User: How can a small helical protein cover exposed hydrophobic side chains while also satisfying the charges and backbone groups around them? That is the problem at this site on a Uma2 family endonuclease from the FCB group. The binder is a 64-residue minibinder.

Target: MALHLLRGPFTVDTYQRLGELGVLRENDRVELIAGQVVEMSPIGDRHASCVRRLIHLFSRSLGAAAIVDVQNPVVLGEHDAPQPDVVLLKPRPDAYPRHPRATDILLVIEVADTTLAYDREIKVPLYARAGIPEAWVVDLAADRIEVFEDPIAGQYTRVRSASRGDMLTPLKFPNLTVAADEILG

Starting binder: MSKKEELIKEAKELIKAFMRLQNAAQERREKKGDDYYDDAYQEEAKNLLDKFEKVLKKLEKLEK

Predicted complex (target, then binder):
Amino acid sequence: MALHLLRGPFTVDTYQRLGELGVLRENDRVELIAGQVVEMSPIGDRHASCVRRLIHLFSRSLGAAAIVDVQNPVVLGEHDAPQPDVVLLKPRPDAYPRHPRATDILLVIEVADTTLAYDREIKVPLYARAGIPEAWVVDLAADRIEVFEDPIAGQYTRVRSASRGDMLTPLKFPNLTVAADEILG
Amino acid sequence: MSKKEELIKEAKELIKAFMRLQNAAQERREKKGDDYYDDAYQEEAKNLLDKFEKVLKKLEKLEK
């Protein structure tokens, strides 16, 4: 059964104002999805280690070709400001003085240790509706990376997976080849 | 506790109340289908939003 969130009352404007007023703080570990303030799961060791590997890999391999953004909000619509684990952004000299938007995002990656259903059924469809060209879900329990591409009418229409021994090439970086083993650890 | 700190605490409690309300409504929707009109959710969501907007206005006045 697919997870479907009811639309809540909070807009991104209100959500950001709550941060400015000190009502919502970074350590509250929340994100805004479909107008709902949603608590994020605690970060476990496997999840944190995978994120560190992604940071190292993309920072080393991409340099100035992308900004590697980590666990920061992105604004995907009037009611959506999720906090993806890793995002590759179009490079900008000012490093985004305001939160990035969907058109700034080249690749979004979620690392799923205990959150696979939430990531796959809530966050990936959100990214598709926002028009983000490519999303990855790193499924640590299954030792697999799911790759979602070609968002059409709110759905990714091309889905593939990579396991150990496989290579990955992000759509927007056709000259970059990454071993799945480097991500999965 | 200052007046600002009291209002922040109240706003946080209202946000938590929203979370509980939305979780309960989500469970009902998953059982009853997407077409279910949830009167209990609609009424309580309006009450919480009215209270929340009042708390926000008070906080904004203190920031001026």

Model: The binder lays two helices across the site. Helix 1 meets target V23, L24, V37 and the N-terminal loop, while helix 2 meets target R17, L18 and L21. Both reach target P9 and F10. The structures and binding effects here, however believable, are only predictions.

User: The first trial is L59→E in the binder. What happens?

Model: Predicted affinity falls sharply. Binder L59, on helix 2, only grazes target L21 and V23. Glutamate packs against L21, but binder I15 loses target V37 and binder E63 loses L21. A carboxylate is probably costly beside this nonpolar patch.

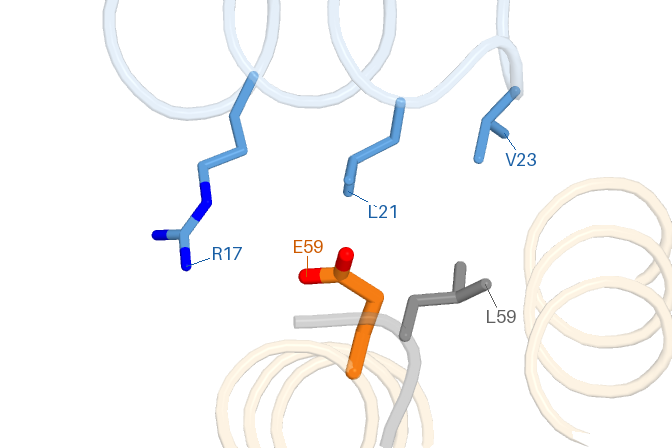
L59→E near target R17, L21 and V23, with the old side chain gray, the new one orange and target residues blue. Here and below, any dashes link polar atoms that lie close in one sampled model; the text follows the consensus of the predictions, so the two can differ.

User: What about I8→Y + A11→S?

Model: The pair ranks far lower than the starting design. Both helix 1 positions still touch target V23, and the tyrosine adds packing and a backbone hydrogen bond with target L21. Ring bulk or serine's polarity could be responsible, but this trial cannot separate them.

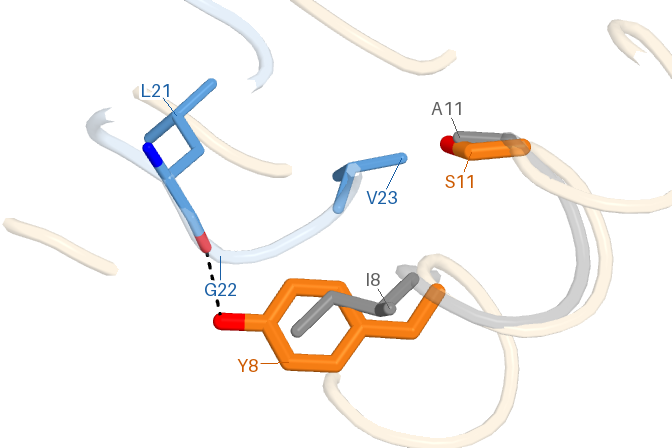
I8→Y + A11→S beside target L21, G22 and V23.

User: How does L59→M do?

Model: It is expected to reduce affinity. Methionine rests more fully on target L21 and V23 than leucine does, so contacts alone do not explain this. Leucine may be better at holding the binder's own helices together.

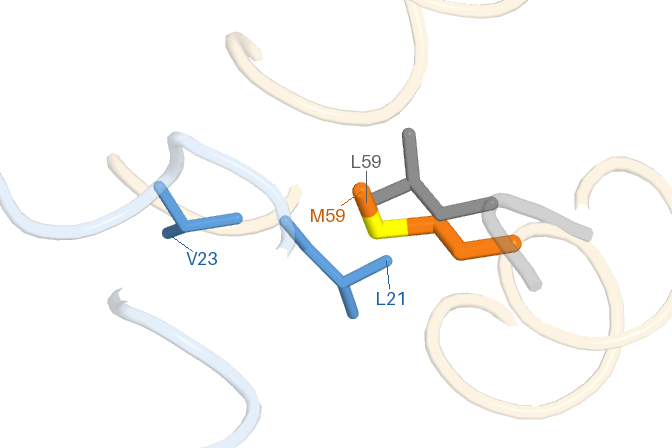
L59→M with target L21 and V23.

User: And M19→V?

Model: Predicted affinity is lower. Binder M19 reaches from helix 1 to target V37 and E39, whereas valine only brushes V37. Binder R29 gains target H4, but the shorter side chain seems to leave the target's strands poorly covered.

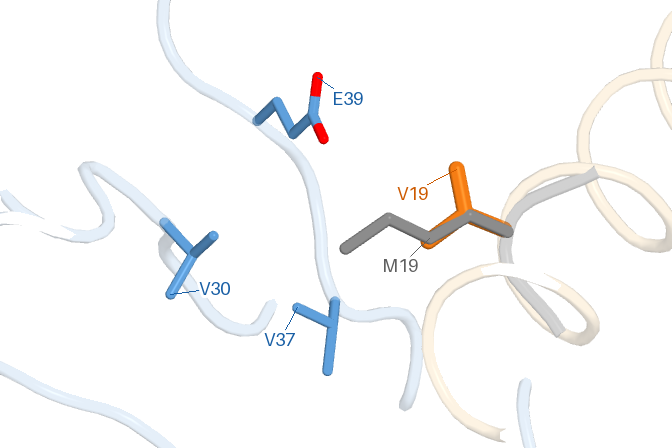
M19→V facing target V30, V37 and E39.

User: What does I8→L do?

Model: It ranks lower. Leucine keeps the contact with target V23, while farther along helix 1, binder Q26 loses its packing on target L5 and its hydrogen bond to the L6 backbone. The different branching may shift the helix subtly.

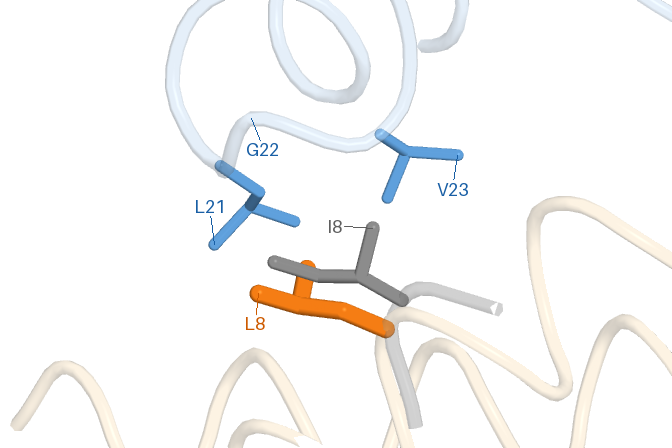
I8→L next to target L21, G22 and V23.

User: What comes of F52→W?

Model: Predicted affinity falls. On helix 2, tryptophan meets target F10 and L18 just as phenylalanine does, but binder Q26 again loses its L5 packing and L6 hydrogen bond. The larger ring may disturb how the binder sits.

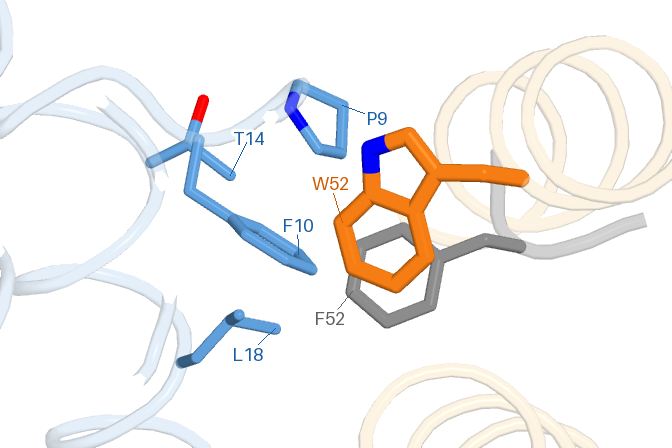
F52→W among target P9, F10, T14 and L18.

User: And Q26→W?

Model: This substitution is expected to reduce affinity. Binder Q26 hydrogen-bonds to the backbone of target H4 and L6 and packs on L5. Tryptophan gives these up to lie against target Y118 and I122, apparently a poor exchange for polar links to the loop.

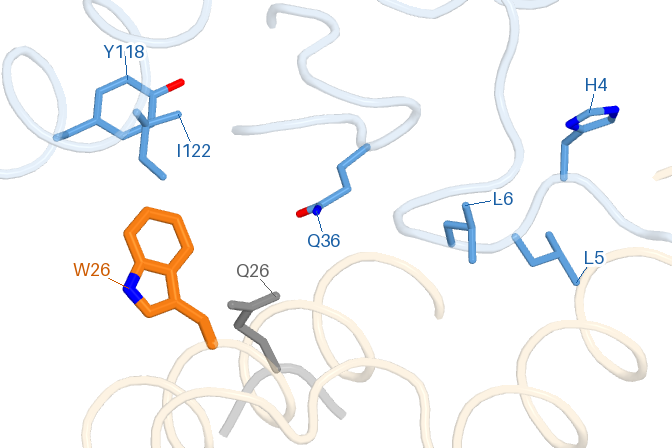
Q26→W with target H4, L5, L6, Q36, Y118 and I122.

User: How about I8→K?

Model: Predicted affinity rises, and this design becomes the current lead. Lysine still packs on target V23. Binder I15 gains target L18, although binder Q26 lets go of target L5. Unlike isoleucine or leucine, lysine offers a nonpolar stem with a charged tip, which may suit the edge of an interface.

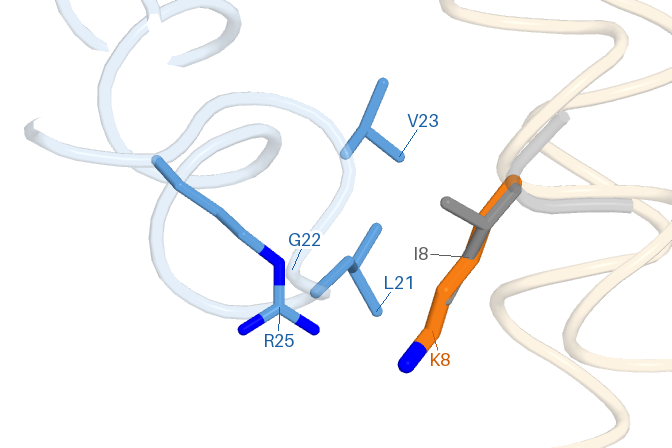
I8→K alongside target L21, G22, V23 and R25.

User: With K8 carried forward, what does L49→V + E63→D give?

Model: Predicted affinity is essentially unchanged, so the current lead stays. On helix 2, valine keeps leucine's contact with target P9, and aspartate keeps glutamate's with target L21 while adding a salt bridge to target R17. Binder Y41 gains a hydrogen bond to the target R7 backbone, but binder I15 loses L18 and binder E60 stops packing on R17. Gains and losses may cancel.

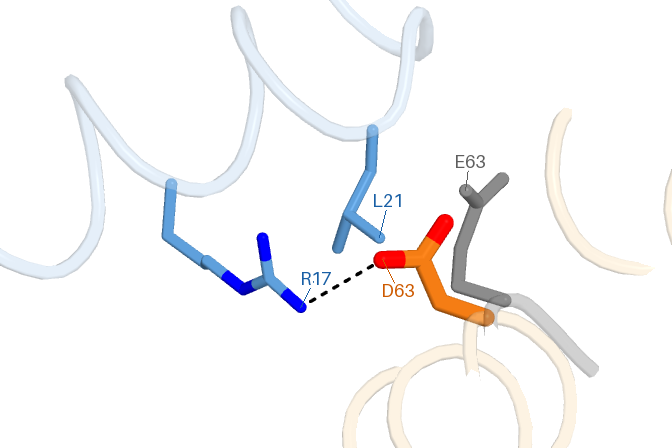
E63→D near target R17 and L21.

User: What about M19→K?

Model: It ranks below the current lead. Methionine's packing on target V37 disappears, and lysine hardly reaches target E39, forming no salt bridge. Binder E60 also shifts its packing from target R17 to L21. As with valine, losing cover over V37 is the likely cost.

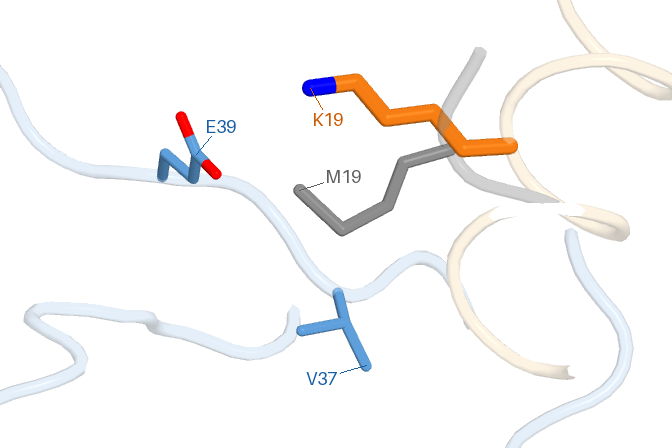
M19→K opposite target V37 and E39.

User: And Q26→E?

Model: The design ranks about level with the current lead, which is retained. Glutamate preserves the hydrogen bond to the target L6 backbone and packs against L5 and L6. Set beside tryptophan, this suggests that a slender hydrogen-bonding side chain matters more here than charge.

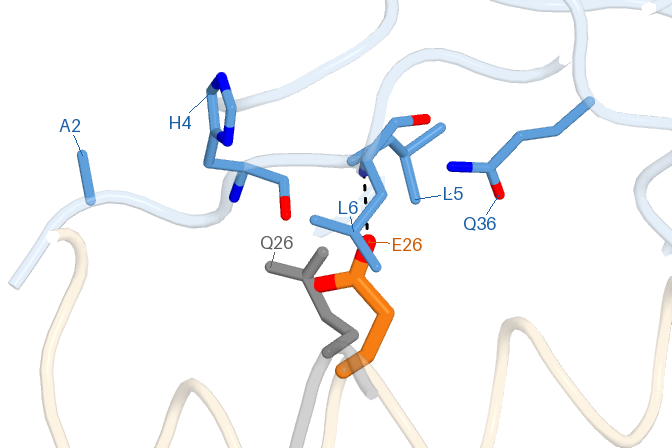
Q26→E with target A2, H4, L5, L6 and Q36.

User: What happens with L49→I + L59→P?

Model: The pair ranks far lower. No reliable bound arrangement emerges, so nothing can be said about the fate of binder position 49 on target P9, or of position 59 near target L21 and V23. Proline lacks the backbone NH that a helix needs, making it the likelier cause, though neither substitution is tested alone.

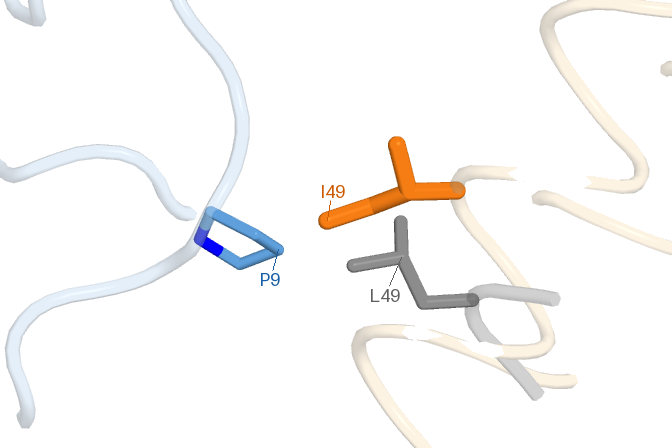
L49→I beside target P9.

User: How does Q22→H + F52→I fare?

Model: Predicted affinity is higher, and both substitutions join K8 in the current lead. On helix 1, histidine packs on target Q36 as glutamine does. Isoleucine keeps target L18 but gives up phenylalanine's contacts with F10 and T14.

Elsewhere, binder K8 and K12 gain hydrogen bonds to the backbone of target L21 and V23, respectively, and binder A45 meets target P9, while binder E60 stops packing on target R17. A smaller residue at 52 may let the helices settle closer, but the credit belongs to the pair.

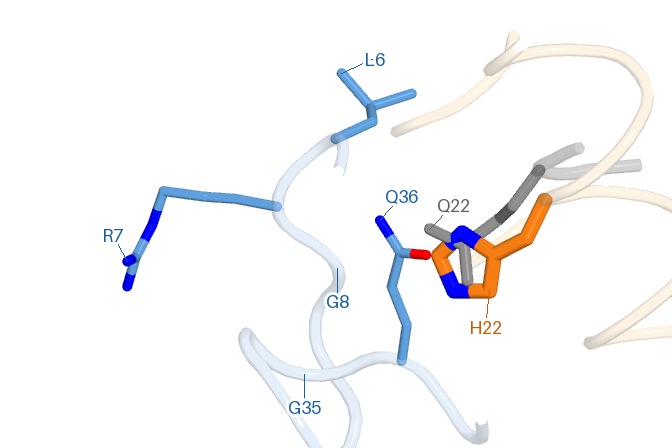
Q22→H near target L6, R7, G8, G35 and Q36.

User: What does L56→F do to that design?

Model: Predicted affinity falls steeply. Binder L56, on helix 2, nestles among target T14, R17, L18 and L21, and phenylalanine loses T14. Binder K8 also loses its packing on target V23, K12 its hydrogen bond there, and I15 its contact with target L24. Binder H22 and Q26 gain contacts with the target's N-terminal loop, so the ring may be tilting the binder away from V23.

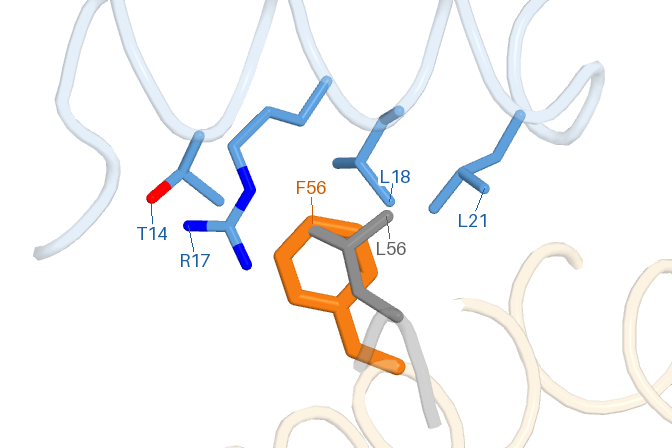
L56→F among target T14, R17, L18 and L21.

User: And L49→Q?

Model: It is expected to reduce affinity greatly. In the current lead, binder L49 covers target P9 and F10, but glutamine keeps only P9. Binder I52 moves from target L18 to F10, and binder K8 and K12 lose their hydrogen bonds to the target backbone. A polar amide seems ill suited to this hydrophobic spot.

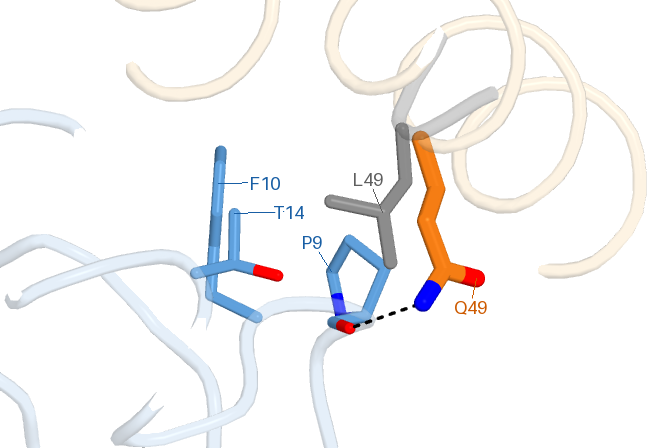
L49→Q with target P9, F10 and T14.

User: What about K46→A + L56→F?

Model: Predicted affinity is much lower than for the current lead. Binder K46, on helix 2, only skims target P9, and alanine makes no lasting contact. Phenylalanine retains just target L18 of leucine's partners. Binder K8 and K12 lose their hydrogen bonds to the target backbone, despite gains for binder I15, H22 and Q26. L56→F fares very poorly alone, so it probably accounts for much of this.

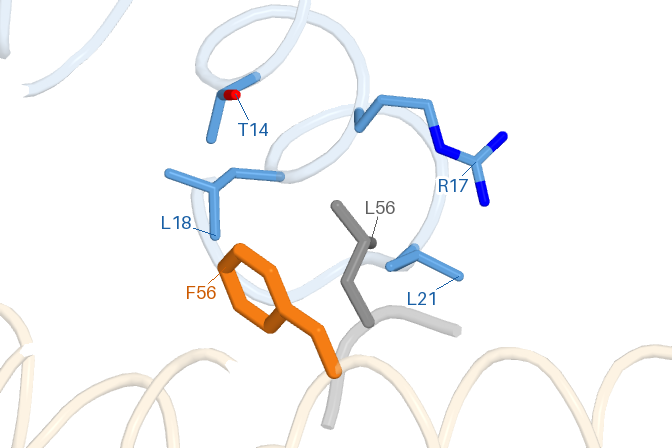
L56→F, from the paired substitution, against target T14, R17, L18 and L21.

User: Which design ranks highest overall?

Model: The one carrying I8→K + Q22→H + F52→I. Its predicted affinity is higher than the starting design's, and its interface is modelled with confidence.

Final binder: MSKKEELKKEAKELIKAFMRLHNAAQERREKKGDDYYDDAYQEEAKNLLDKIEKVLKKLEKLEK

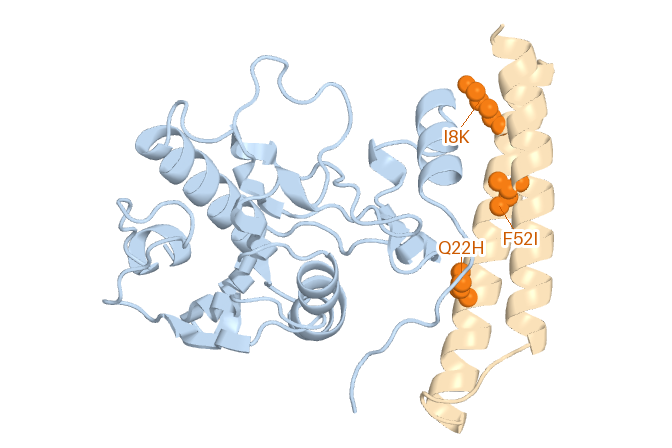
The final complex, with the target pale blue, the binder pale orange and side chains that differ from the start as orange spheres.

User: So what does this target want from a binder?

Model: The predictions favor a hydrophobic center with modestly sized side chains. Binder L56 sits against target L18 and L21, L49 and F18 cover target P9 and F10, and I15 meets target L18 and L24. Methionine at 19 supplies the nonpolar reach to target V37. I52, on target L18, and H22, on target Q36, are supported only as a pair.

Around that center, they favor flexible polar side chains. Binder K8 and K12 lie across target V23 and hydrogen-bond to the nearby backbone, with K12 also pairing with target D28. Glutamine or glutamate at 26 holds the target's N-terminal loop, and binder E53 and E60 complement target R17.

They argue against larger rings at binder positions 26, 52 and 56, glutamine at 49, valine or lysine at 19, and replacing L59, even though it scarcely touches the target.